Redesigning a minibinder for the GAF domain of HyfR

The target was the GAF domain of HyfR, a DNA-binding transcriptional activator from Escherichia coli.

Target sequence: DLDDLIADVAREIHHFFGLASVSMVLGDHRKNEKFSLWCSDLSASHCACLPRCMPGESVLLTQTLQTRQPTLTHRADDLFLWQRDPLLLLLASNGCESALLIPLTFGNHTPGALLLAHTSSTLFSEENCQLLQHIADRIAIAV

Starting binder sequence: SKHEDIMILIRMQLQLASAPSPSSLEELISYFSEMMKEAAKSGNEDVYESIKKLYESALRKLEDLLKEKKKQ

Co-folded model of the target and the binder:
Amino acid sequence: DLDDLIADVAREIHHFFGLASVSMVLGDHRKNEKFSLWCSDLSASHCACLPRCMPGESVLLTQTLQTRQPTLTHRADDLFLWQRDPLLLLLASNGCESALLIPLTFGNHTPGALLLAHTSSTLFSEENCQLLQHIADRIAIAV
Amino acid sequence: SKHEDIMILIRMQLQLASAPSPSSLEELISYFSEMMKEAAKSGNEDVYESIKKLYESALRKLEDLLKEKKKQ
């Protein structure tokens, strides 16, 4: 079950890294460009990921999927983007100051991306980004 | 199941990243070796190959840590 997988992955990432937000954006890239957003809900009573409508078209997401490279952005450095990109607006409304979007690549296809965000920029060291990339690669096989 | 396989592999990756000492790495290498045997027994080639890569990475990390200890 995709919802259960996303929830379990989010729980592991939250526990290991202490990230403020773990989300996943998935879409059917063959003939359909629409994407669904699974945001983790890590309330004290429940750890669940709930699908939501994408809040709009995201330049950050499009760039990440096209380049097949992770994109790291800090609100302090990229204020114009954080004021316009619907994913970053959502993250900023929850207090996030940094975000990492990692493409979920399987073969020649990139059906989505792992969206990670935190209240400070120091969590996304090169070592942590590499580890998160490995996790994203394993998720990509499942989606 | 594929879900369970993915979560096991993720947990193994995180265990490798957090292993602080040669002795903890040796324990982890033994655990990875056992999990490779289980994957081979069940015929799950993709899981086997994934664990093998983790096992090889753990061996390299152990070698690097032992070299650092010799310099000290």

Nothing here was measured in a laboratory, and all structures and binding effects are computational predictions.

The first candidate changed the binder from I to D at position 6, M to F at 7 and I to V at 10. The modelled interface deteriorated sharply. In the starting design, these first-helix residues lay against the target: I6 on L5 and A142, M7 on L5, D8, V9 and E12, and I10 on I135 and R138. The candidate could not be placed reliably, perhaps because a charge and altered shapes disrupted this largely nonpolar face.

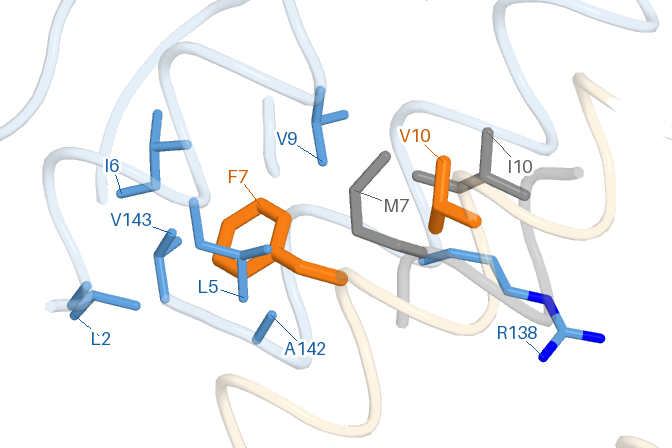
M to F at 7 and I to V at 10 near target L5, V9 and R138, with old side chains gray, new ones orange and target residues blue. Each close-up shows one of several predicted models, with close polar atoms joined by dashes; the text counts only contacts that most of the models share.

Next came I to V at position 6, L to A at 14 and L to V at 54, which were computed to be highly unfavorable. Binder L14 had rested on target F16 and L131, while L54, in the third helix, only grazed target R138. No dependable pose emerged. Each substitution shortened a hydrophobic side chain, which may have left gaps.

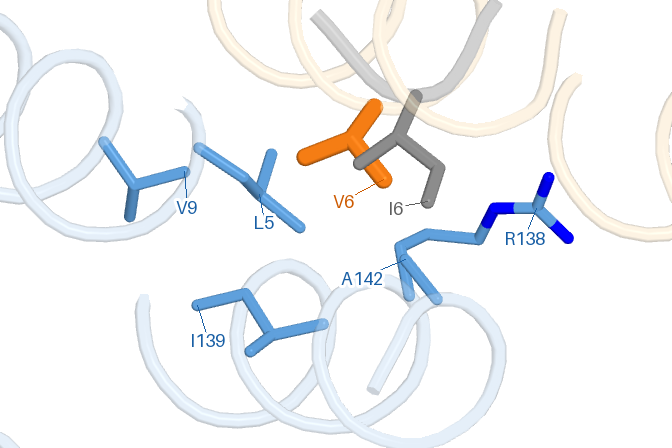
I to V at 6, with target L5, V9, I139 and A142.

Substituting M to K at position 7, L to V at 14 and S to K at 50 was predicted to weaken binding greatly. Binder S50 had only skimmed target R138, so the likelier problems were a charge beside target L5 and V9 and a shorter reach toward target F16. Without a credible pose, this remained conjecture.

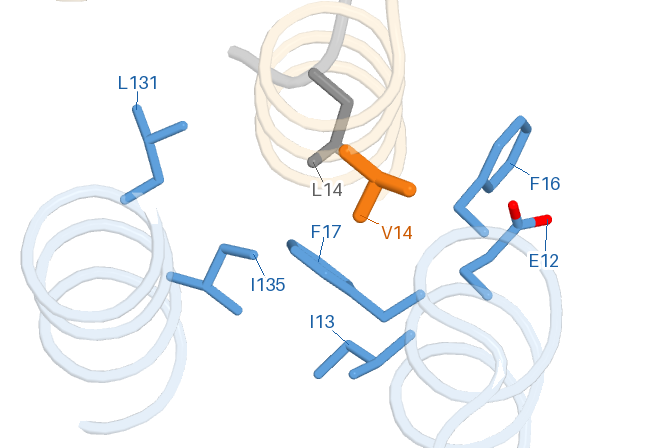
L to V at 14, with target F16, F17 and L131.

A candidate with Q to D at position 13, S to T at 21 and L to K at 59 outperformed the starting design in silico. Binder Q13 had touched target L131 and H134 and hydrogen-bonded to target R138. D13 gave up L131 but hydrogen-bonded to H134 and formed a salt bridge with R138. Positions 21 and 59 made no lasting target contact before or after, so the new charge pairing was the most plausible cause, though it was not tested alone. This candidate became the incumbent, carrying all three substitutions forward.

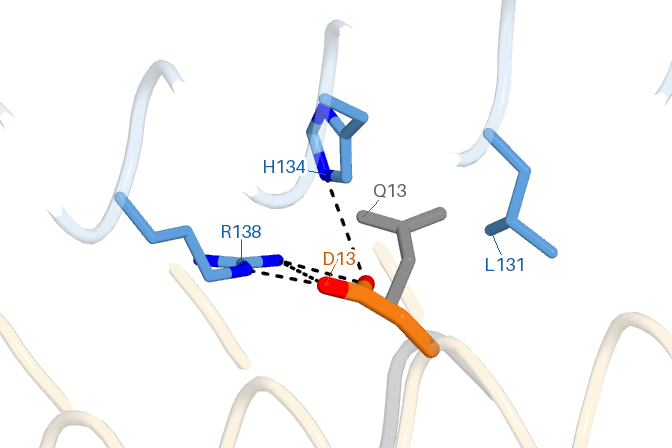
Q to D at 13, with target L131, H134 and R138.

With K to V at position 2, L to I at 14 and S to Y at 18, the candidate underperformed the incumbent in silico. Binder V2 lost the contact that K2 had made with target I141. Binder I14 kept target F16 but traded L131 for I135, and Y18 stayed on F16 while adding a hydrogen bond to target N128. That bond apparently did not make up for the altered packing.

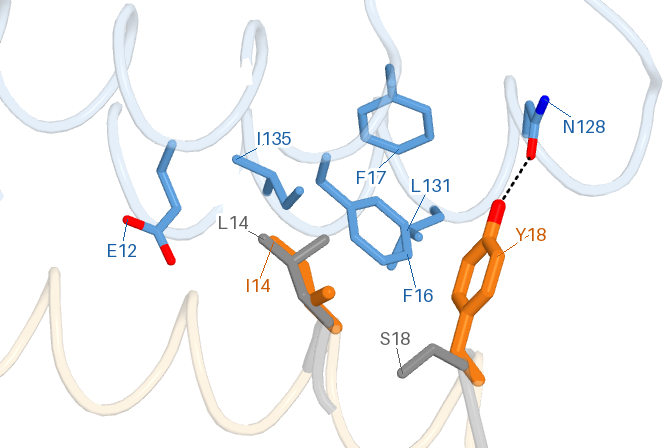
L to I at 14 and S to Y at 18, with target F16, N128, L131 and I135.

Changing M to Q at position 7, I to M at 10 and L to Q at 14 made the modelled interface deteriorate severely. The binding arrangement became uncertain. Glutamine is roughly as long as the residues it replaced, but its polar amide is probably a poor partner for target L5, V9, F16 and L131.

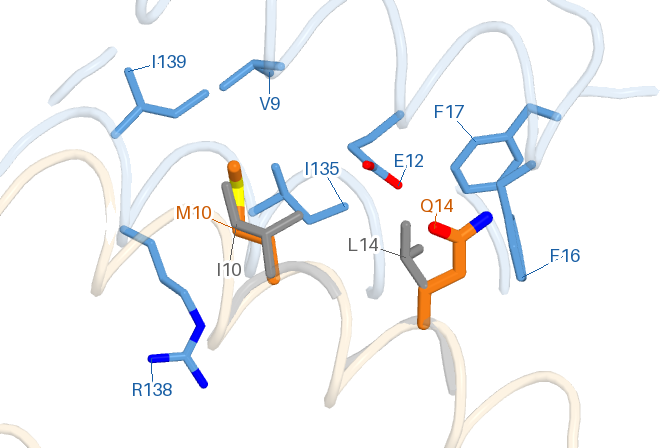
L to Q at 14 and I to M at 10, overlaid on the earlier pose, with target V9, F16 and I135.

The combination of L to D at position 9, I to M at 10 and S to Q at 50 was computed to be strongly unfavorable, and yielded no trustworthy pose. Binder L9 and I10 had both leaned on target R138. An acid near arginine might seem attractive, but arginine also has a hydrocarbon stem, which leucine may cover better than aspartate.

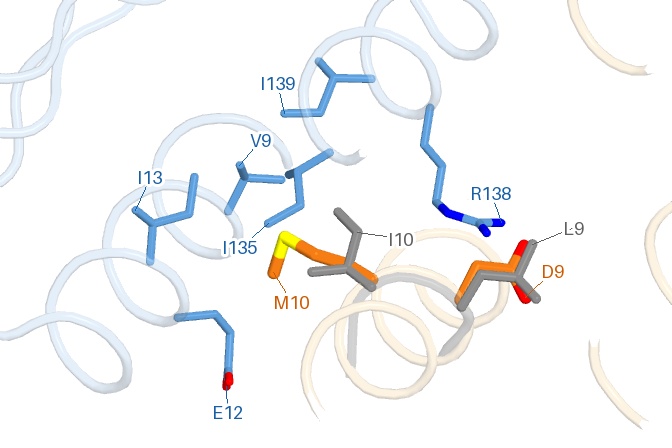
I to M at 10 and L to D at 9, with target I135, R138 and I139.

Another candidate carried I to V at position 6, R to K at 11 and D to R at 13. It was predicted to weaken binding considerably. Binder V6 touched target L5 and R138 instead of A142, and K11 preserved the salt bridge to target E12. Binder R13 lay against target L131 and H134 without the aspartate's hydrogen bond or salt bridge. Target R138 instead paired with binder D46 and hydrogen-bonded to binder S50, which seemingly did not compensate for the charge reversal.

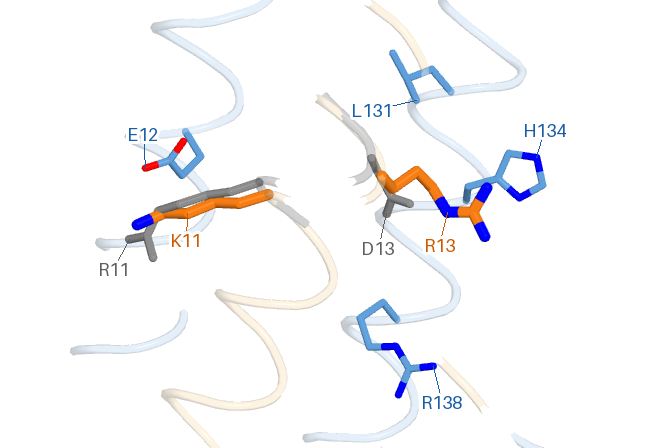
D to R at 13 and R to K at 11, with target E12, H134 and R138.

Introducing L to N at position 9, D to Y at 13 and L to P at 14 left the candidate far behind the incumbent in silico. It had no convincing pose. The substitutions removed the acid facing target R138 and the leucines on target R138 and F16, and proline may also have distorted the first helix.

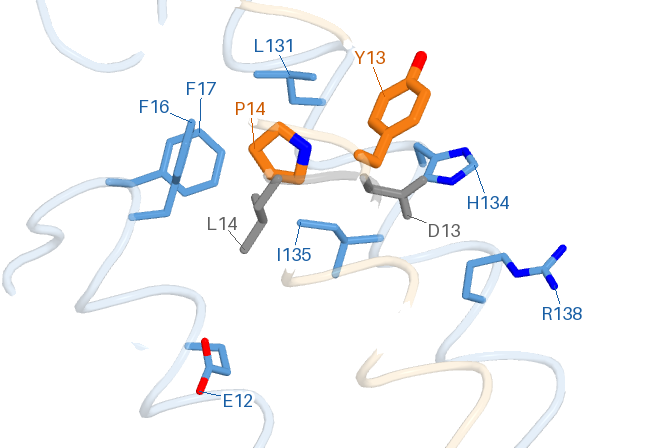
D to Y at 13 and L to P at 14, with target F16, H134 and R138.

The modelled interface deteriorated markedly with I to L at position 10, D to H at 13 and A to K at 17. Binder L10 kept target I135 but moved from R138 toward V9 and E12, while H13 touched target L131 and H134 without pairing with R138. Where binder A17 had touched only target L131, K17 also reached F16 and F17, formed a salt bridge with E127 and hydrogen-bonded to N128. These gains suggested that extra contacts at the edge could not replace a good fit around R138.

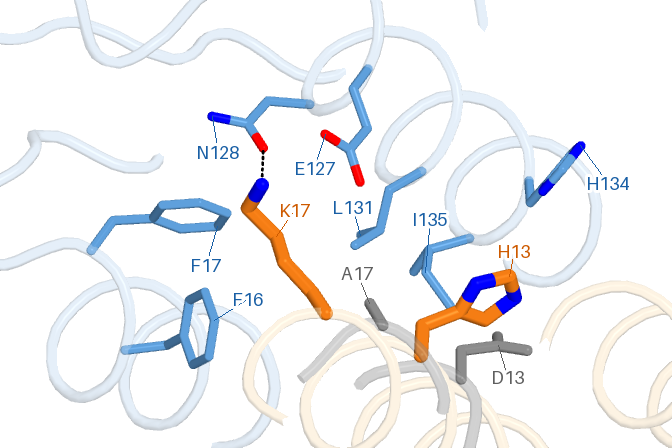
A to K at 17 and D to H at 13, with target F16, E127, N128 and H134.

Substitutions of M to L at position 7, R to Q at 11 and L to R at 14 were computed to be very unfavorable. No reliable complex was obtained. Glutamine could not reproduce binder R11's salt bridge with target E12, and arginine brought a charge to the site facing target F16 and L131. Either could have contributed.

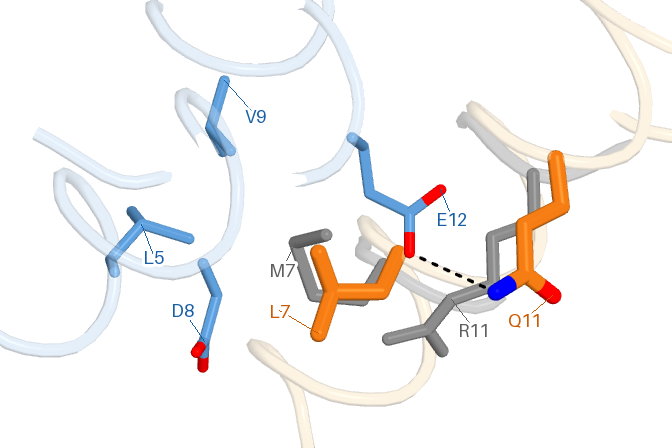
M to L at 7 and R to Q at 11, with target L5, D8, V9 and E12.

A candidate combining K to R at position 2, L to H at 9 and R to N at 11 underperformed badly in silico, with its placement unresolved. The substitution beside target I141 was chemically mild. Losing the leucine on target R138 and the charge opposite target E12 seemed more likely to matter.

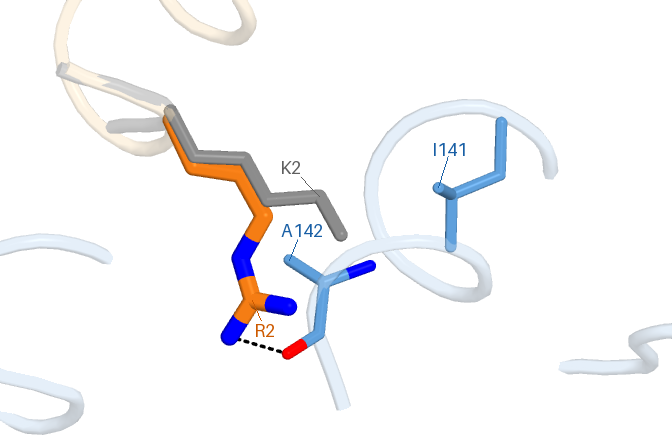
K to R at 2, with target I141 and A142.

Together, D to F at position 13, L to I at 14 and L to I at 54 were predicted to weaken binding substantially. The binder shifted on the target. Its F13 left target H134 and R138 for N128, L131, L132 and I135, and its I14 lay on target E12, F16 and F17. Binder I54 only brushed target L131, and I10 lost target R138. The added hydrophobic contact was apparently a poor exchange for the aspartate's polar bonds.

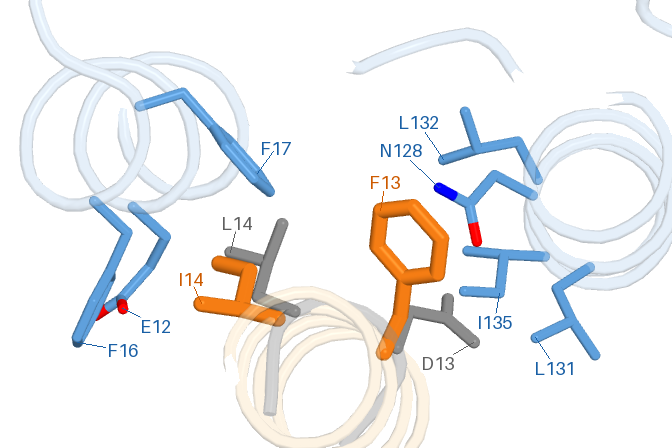
D to F at 13 and L to I at 14, with the old binder overlaid on the new pose, near target F16, L131 and I135.

The set of I to L at position 10, S to A at 18 and S to K at 50 was computed to be highly unfavorable. Binder A18 still touched target F16, and K50 had no persistent target contact. Binder L10 again left target R138 for V9 and E12, while M7 lost target L5 and L14 lost target L131. Leucine branches farther from the backbone than isoleucine, and that difference may have unsettled its neighbors.

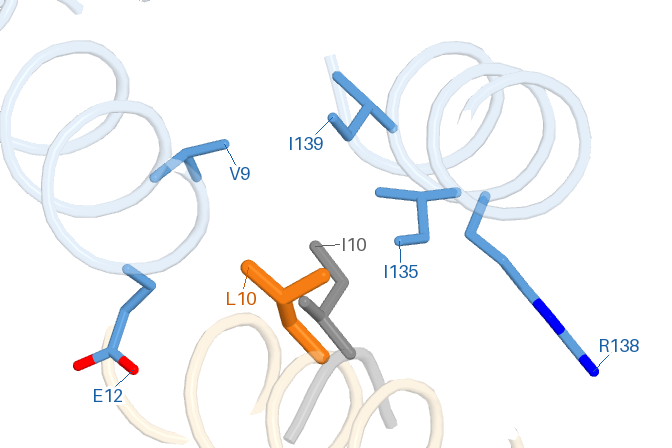
I to L at 10, with target V9, E12, I135 and R138.

With K to I at position 2, I to V at 10 and L to E at 54, the modelled interface deteriorated greatly. Binder I2 retained target I141, and E54 gained a salt bridge with target R138. However, the shorter V10 reached only target I135, and binder H3 abandoned target D4 and D8 for D1 and L2. A salt bridge to R138 was thus not sufficient in itself.

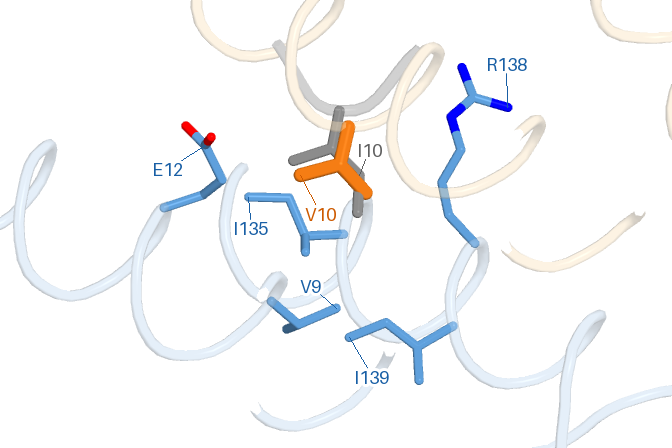
I to V at 10, with target I135, R138 and I139.

Changing L to P at position 9, I to L at 10 and L to E at 14 was predicted to weaken binding drastically. The pose could not be established with confidence. Proline probably disturbed the helix beside target R138, while glutamate put a charge where leucine had covered target F16 and L131.

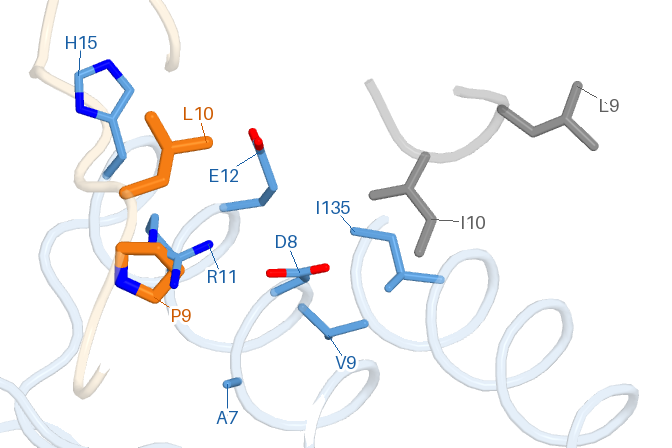
I to L at 10 and L to P at 9, overlaid on the earlier pose, with target V9, E12 and I135.

A candidate with K to L at position 2, P to R at 20 and S to K at 50 improved the modelled interface. Binder L2 rested on target A142, where K2 had touched I141, and binder I6 moved from target A142 to L5. Loop position 20 remained without steady target contact, and K50 only grazed target R138 and I141. Better nonpolar packing near the helix's start was possible, but these modest changes did not clearly explain the gain. The candidate became the incumbent.

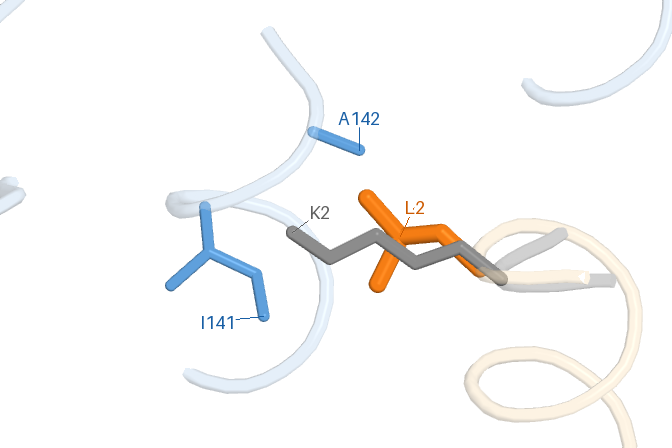
K to L at 2, with target I141 and A142.

That incumbent was the best design overall. It had a confidently modelled interface and far outperformed the starting design in silico, carrying K to L at 2, Q to D at 13, P to R at 20, S to T at 21, S to K at 50 and L to K at 59.

Final binder sequence: SLHEDIMILIRMDLQLASARTPSSLEELISYFSEMMKEAAKSGNEDVYEKIKKLYESAKRKLEDLLKEKKKQ

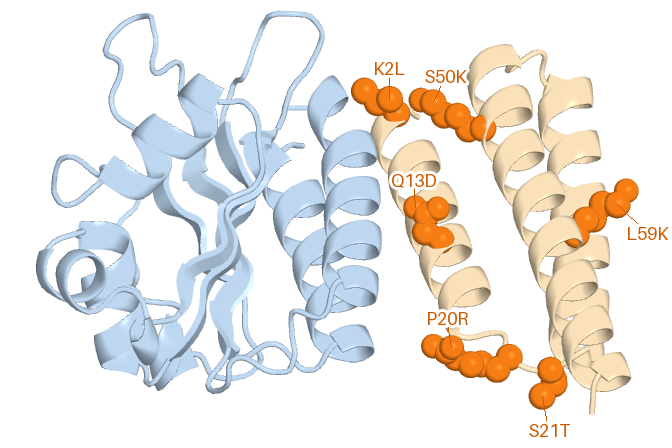
The final complex, with the target pale blue, the binder pale orange and side chains that differ from the start as orange spheres.

For this target, the predictions favored a binder whose first helix carried the interface with closely fitted hydrophobic side chains: I6 and M7 against target L5, L9 and I10 against target R138, with I10 also on I135, and L14 against target F16 and L131. They favored polar partners alongside, with binder H3 at target D8, R11 at target E12 and the short, acidic D13 at target H134 and R138. Leucine at position 2 and small residues at 17 and 18 completed the preferred face.

The predictions disfavored charges, polar groups and proline at the central hydrophobic positions, basic or aromatic residues at 13, and even conservative substitutions at 10 and 14. Because substitutions always came in groups, these preferences were inferred from recurring patterns, and none was established for a single residue alone.